Client: The target is a PPOX class F420-dependent oxidoreductase from a Chloroflexota bacterium.

Target sequence: MAETLVSTPTLSLEIRSWLMAELRFPVMATIASDGMPSQSVIWFDLAAGDVVLMNTRVGRIKERHLRRDPRVSLCFEQENDYVTLAGRAELIDDPERGLRDIQALARRYGDDPAAFEGQHRVTILMHVERATRHT

Starting minibinder: MEDRFALLLEAIARVAERMGDDPADLEKLRRIVLAVLSNGRDDDDFSPEERSALRARIESANSLKELARILRRFQN

Co-folded model of the target and the binder:
Amino acid sequence: MAETLVSTPTLSLEIRSWLMAELRFPVMATIASDGMPSQSVIWFDLAAGDVVLMNTRVGRIKERHLRRDPRVSLCFEQENDYVTLAGRAELIDDPERGLRDIQALARRYGDDPAAFEGQHRVTILMHVERATRHT
Amino acid sequence: MEDRFALLLEAIARVAERMGDDPADLEKLRRIVLAVLSNGRDDDDFSPEERSALRARIESANSLKELARILRRFQN
């Protein structure tokens, strides 16, 4: 009889707790068309599993980069302590979900969700492949 | 294309968060951010409408904490 395989989550409980201990503003790195790294800052939340939920406006440079090359990394810094995540983005082409998700992020960050009404949004699900905490 | 606004605006937001609530500091940072926006090259990432809305929000900010929040929201 075959045994059920159990996988270990890439986002350990320690890293998840650290990421969620306060509101954070990670630097996101994407790959530009010429292969150069490109950086921006973004809101985040954690979804189920090893997934970081983010959101951007349709047409942003980071969206165009991720559609061509899904490789993405995040750096969360807090003084002498930081966490890096690396993985691949999945862009969710669902405008209703895109709007709901930016409005949920706005509520999480203490901003007005109504400020995003009428915007065309895309949800970014980063599937984390590596997570490292540096102390 | 450089991400000059994202990293510069985050640096300013971090400074604003750590400063006290001195009105002179708010006015200094407001002028710095507005100057950055005025000296910007054409930027495909942000429409003229978005840049105008950001300018209006920066001009009306009443605290360093509010300024920091505005700058961070703009990057989303």

Consultant: The structures and binding changes discussed here are computational predictions, not observations.

Client: Binder L7 rests against target V27 and Q39. Is binding preserved, improved, or reduced following L7T?

Consultant: Reduced, by prediction. The variant has no reliable pose; threonine may be too short and polar for this patch.

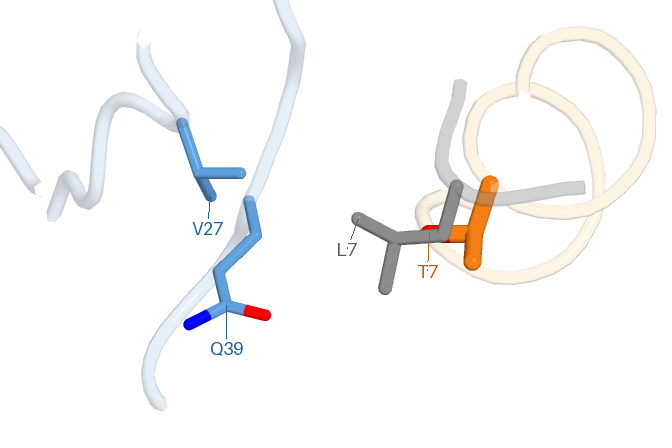
L7T beside V27 and Q39, with the old side chain gray, the new orange and target residues blue. Here and below, any dashes link polar atoms that lie close in one sampled model; a bond that most other predictions lack is treated as absent in the text.

Client: Binder D3 grazes target Q39. Does binding survive D3L intact?

Consultant: Yes, and predicted binding improves greatly. Leucine lies against target S38 and Q39, probably covering that strand better than a charged aspartate. This variant becomes the template for further substitutions.

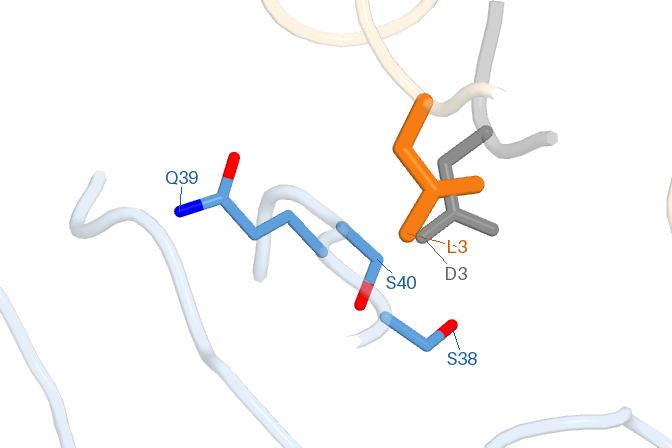
D3L with target S38, Q39 and S40.

Client: Binder L7 now contacts target V27. Is binding better after L7F, or not?

Consultant: It's predicted to be far worse. The ring reaches target V27, Q39 and V41, but more contact need not mean better fit. Since threonine also loses, leucine's size and shape seem to matter.

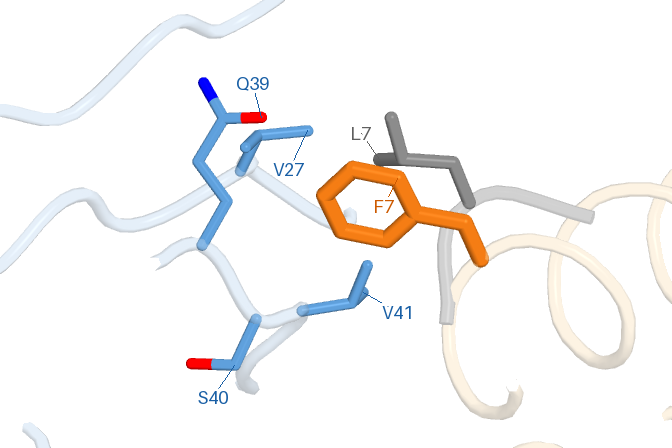
L7F with target V27, Q39 and V41.

Client: Binder R14 and R73 form salt bridges with target E77 and D111 respectively, and R73 also touches target F116. How does R14D with R73Y fare?

Consultant: Modelled binding falls sharply, leaving no dependable pose. Removing positive charges opposite acidic residues is a plausible cause, though neither substitution is isolated.

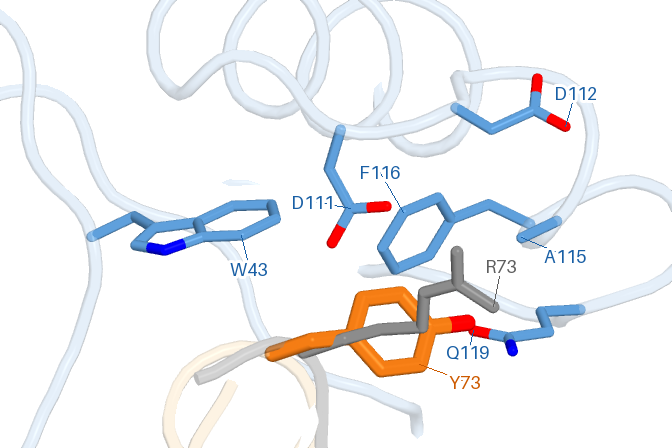
R73Y with target W43, D111 and F116.

Client: Binder E10, in the first helix, meets target F25 and V41. Does binding survive E10D?

Consultant: Yes, essentially intact in the prediction. The shorter aspartate keeps only V41, and binder R14 loses its salt bridge, apparently at little cost. The template stays.

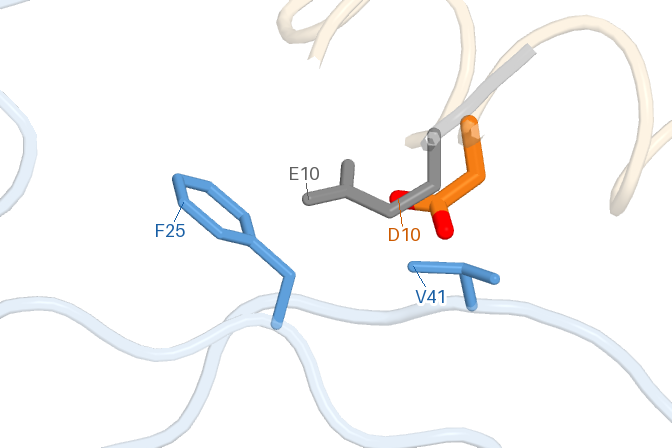
E10D with target F25 and V41.

Client: Binder R72 leans on target F25, while terminal N76 hydrogen-bonds to target W43 and R121. Is binding better after R72K with N76D?

Consultant: No, it's computed to be much worse, with no trustworthy pose. Aspartate lacks the amide's hydrogen-bond donor and lysine lacks arginine's flat end; either could matter.

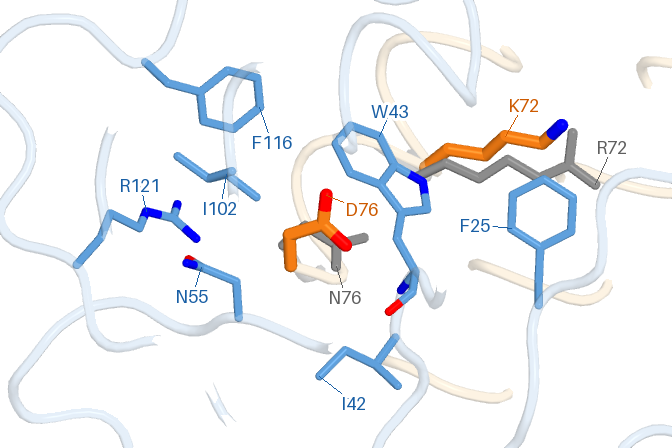
N76D and R72K laid onto the earlier pose, with target F25, W43 and R121.

Client: Binder loop residue D45 touches target R60 and hydrogen-bonds to I61's backbone. What follows D45M together with N76Y, at the terminus beside target W43?

Consultant: A large predicted loss, and no reliable placement. Both substitutions replace small hydrogen-bonding groups with larger, greasier ones, but their effects can't be separated.

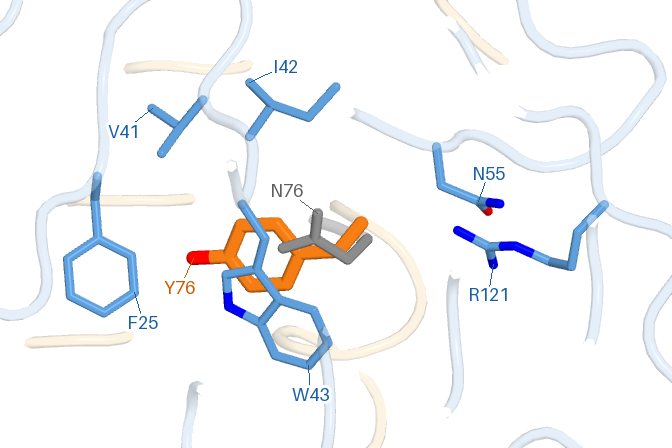
N76Y with target I42, W43 and R121.

Client: Binder N76 lies against target W43, bonds to its backbone, and uses its own backbone to bond to target R121. Does binding survive N76Q?

Consultant: Yes, and it's predicted to improve. Glutamine keeps those contacts and adds target I42, suggesting that the same amide fits better with longer reach. This is the new template.

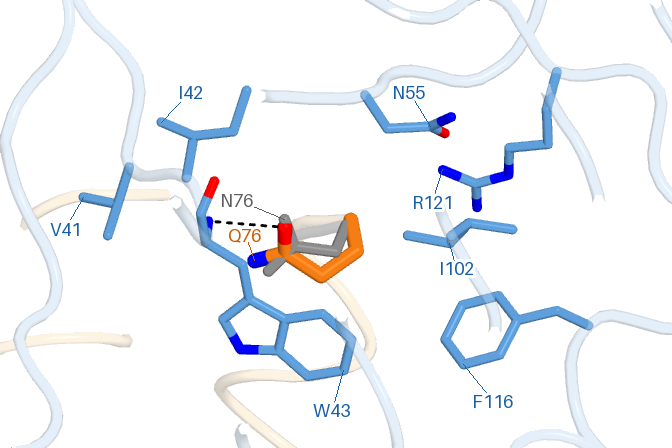
N76Q with target I42, W43 and R121.

Client: Binder A6 brushes target S40 and V41; binder R73 pairs with target D111 and touches A115 and F116. Is binding better after A6F with R73V?

Consultant: No, far worse in the model. Phenylalanine meets target S40 and valine meets W43 and D111, but the salt bridge disappears. That loss, or bulk at position 6, may be responsible.

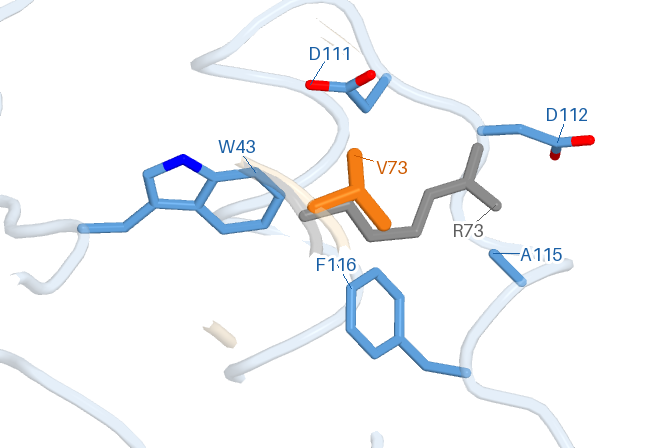
R73V with target W43, D111 and F116.

Client: Is binding preserved, improved, or reduced following E10H, where glutamate contacts target F25 and V41?

Consultant: Preserved, by prediction. Histidine retains V41, while binder R18 gains a salt bridge to target E79, perhaps offsetting the lost F25 contact. The template keeps E10.

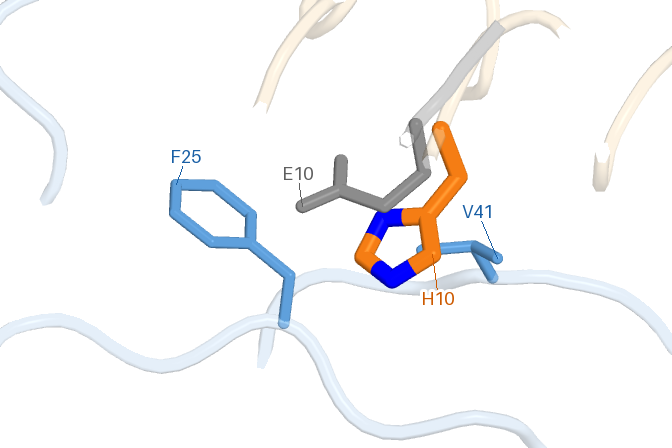
E10H with target F25 and V41.

Client: Binder D45 nestles against target R60 and I61, hydrogen-bonding to both. Does binding survive D45N intact?

Consultant: No, computed binding weakens greatly. Asparagine only skims those residues, and the bonds vanish. Its size is similar, so the negative charge beside R60 probably matters.

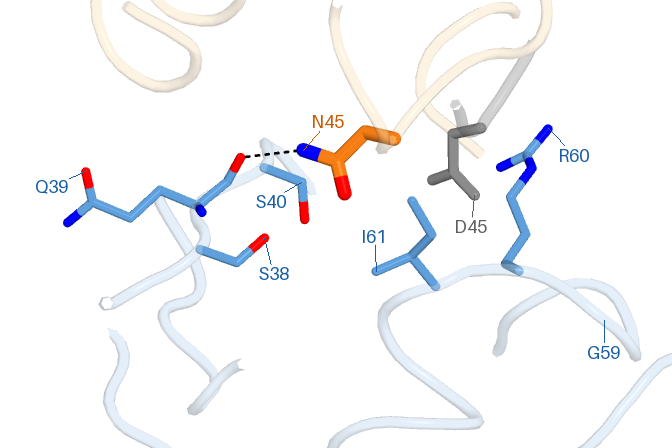
D45N with target G59, R60 and I61.

Client: Binder R69, in the fourth helix, touches target D111. Is binding better after R69Q, or not?

Consultant: Not better; about unchanged in the model. Glutamine hydrogen-bonds to target D111 and G110's backbone, possibly compensating for the lost charge. It isn't carried forward.

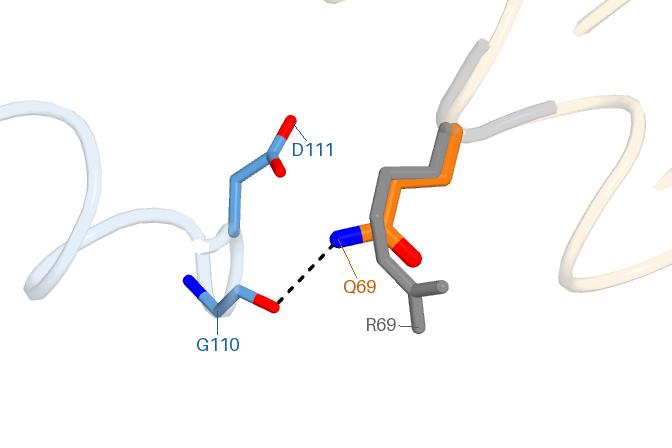
R69Q with target G110 and D111.

Client: What does E10W do, replacing the glutamate against target F25 and V41?

Consultant: It sharply reduces predicted binding. Tryptophan touches V41 and bonds to F25's backbone, so the contacts don't explain the loss. With aspartate and histidine tolerated, excess bulk is a reasonable guess.

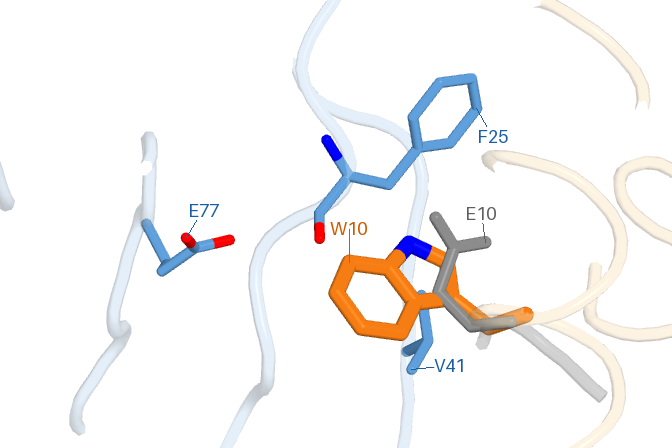
E10W with target F25, V41 and E77.

Client: Binder A6 scarcely reaches target S40 and V41, and binder F46 rests on target R60. Does binding survive A6S with F46H?

Consultant: Yes, and modelled binding improves. Serine sits against S40 and hydrogen-bonds to V41's backbone, while histidine keeps the R60 contact. The new bond may help, though neither substitution can take sole credit. Both enter the template.

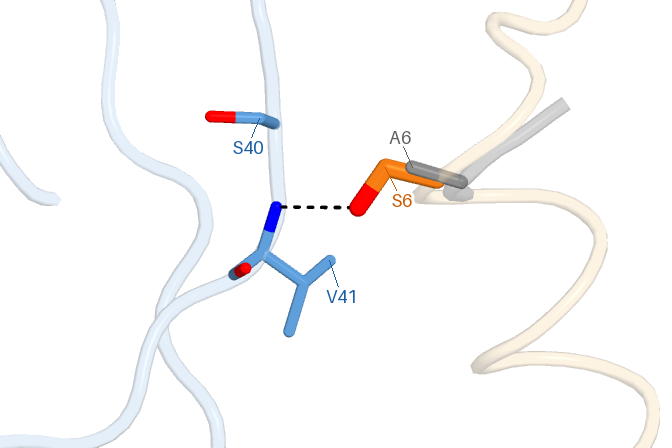
A6S with target S40 and V41.

Client: Binder R4 just skirts target P37, S38 and Q39. Is binding better after R4E?

Consultant: It's predicted to be much the same. Glutamate contacts Q39, but this position seems too peripheral for charge to matter. The template stays.

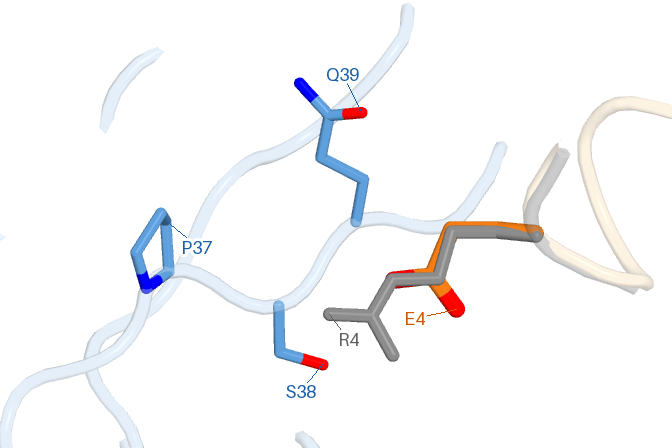
R4E with target P37, S38 and Q39.

Client: Binder D42 has no consistent target contact. Is binding preserved following D42A?

Consultant: Preserved, in the model. Alanine makes no lasting contact either, which probably explains it. The template keeps D42.

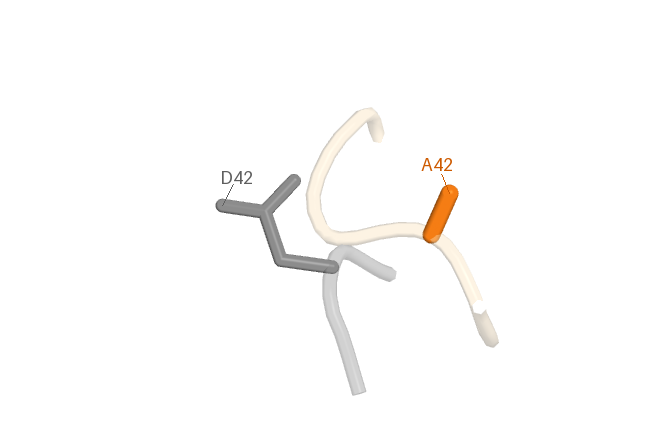
D42A, with the old binder laid onto the new pose and no target residue close enough to draw.

Client: In this template, binder L3 lacks a stable contact, while D45 forms a salt bridge with target R60 and bonds to I61's backbone. Does binding survive L3S with D45N?

Consultant: No, it's predicted to weaken. Serine bonds to target Q39's backbone and asparagine to G59's. Neighbouring binder D44 takes over the I61 bond and pairs with target K62, which may explain a milder loss than with D45N alone, although the templates differ.

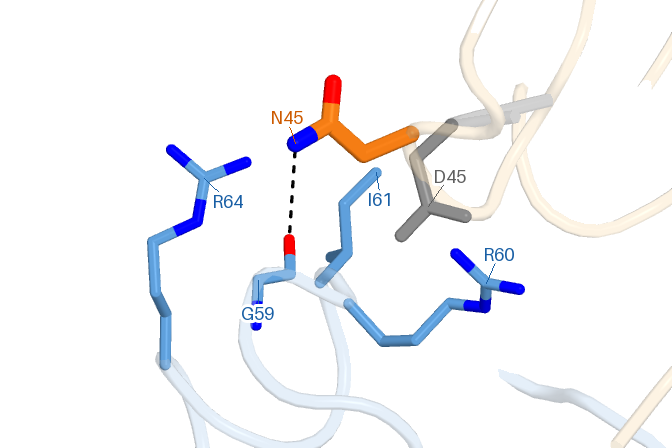
D45N with target G59, R60, I61 and R64.

Client: Binder R72 lies against target F25. Is binding better after R72F, or not?

Consultant: Far worse, by prediction. The ring contacts target F25 and V41, but binder S6 loses its contacts and L7 leaves V41. It may be displacing the first helix.

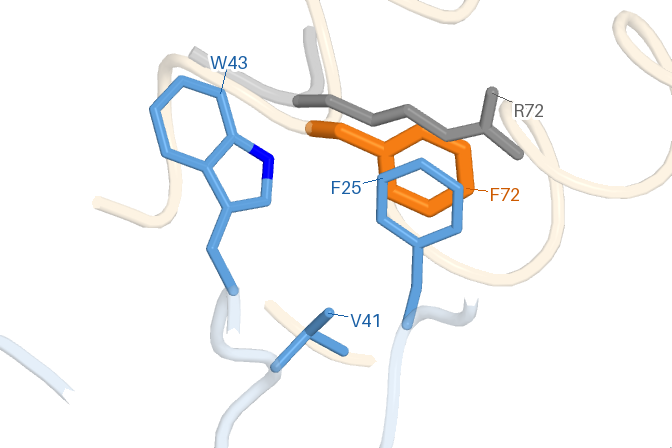
R72F with target F25, V41 and W43.

Client: And is binding preserved, improved, or reduced following R72Y, at that same contact with target F25?

Consultant: Greatly reduced in the model. Tyrosine also reaches target F25 and V41, and binder S6 again loses its hold, while L7 leaves target V27. Both rings seem to unsettle the first helix despite gains elsewhere.

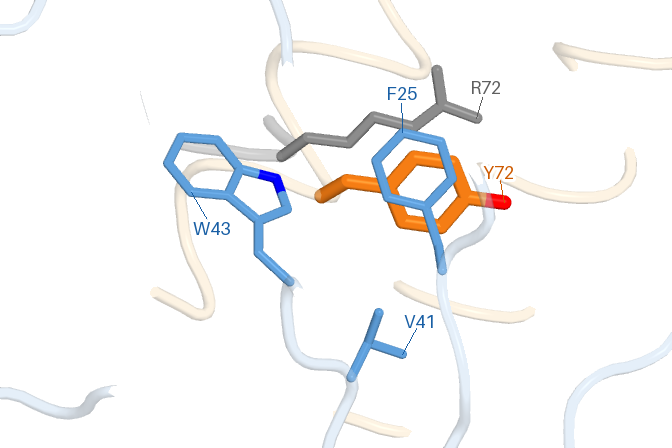
R72Y with target F25, V41 and W43.

Client: Which design comes out best?

Consultant: The one carrying D3L, A6S, F46H and N76Q. Its interface is confidently modelled, and its predicted binding is far better than the starting design's.

Its sequence: MELRFSLLLEAIARVAERMGDDPADLEKLRRIVLAVLSNGRDDDDHSPEERSALRARIESANSLKELARILRRFQQ

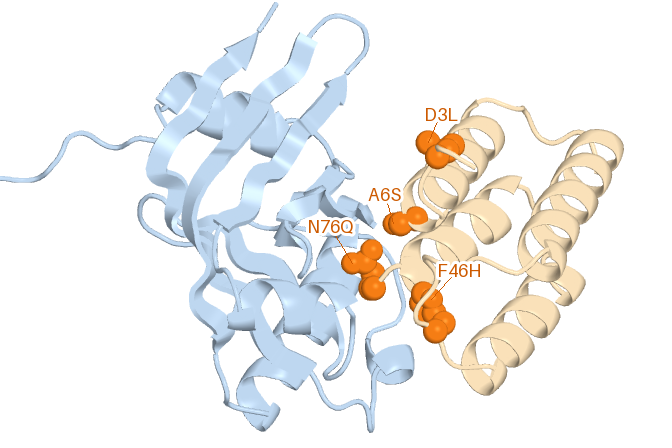
The final complex, with the target pale blue, the binder pale orange and side chains differing from the start as orange spheres.

Client: What does this target want from a binder?

Consultant: In the first helix, the predictions favor modest side chains along target Q39 to V41: leucine at 7, and serine at 6, whose benefit appears only alongside histidine at 46. Leucine at 3 helps when introduced, though its contacts don't persist.

Target R57 and R60 are met by acids: binder D45, whose charge appears important, and E50, which no variant changes. Target E77 and D111 are met by binder R14 and R73, though these are only substituted in pairs of changes. Near the terminus, the predictions favor arginine at 72 against target F25, and glutamine at 76 reaching target I42 and W43.

Binder positions 4, 42 and 69 tolerate the substitutions tried, and 10 accepts aspartate or histidine. The predictions argue against neutralizing D45, removing both salt-bridging arginines, shrinking L7 to threonine, or placing aromatic rings at 7 or 72 or tryptophan at 10, where space around target V41 seems limited.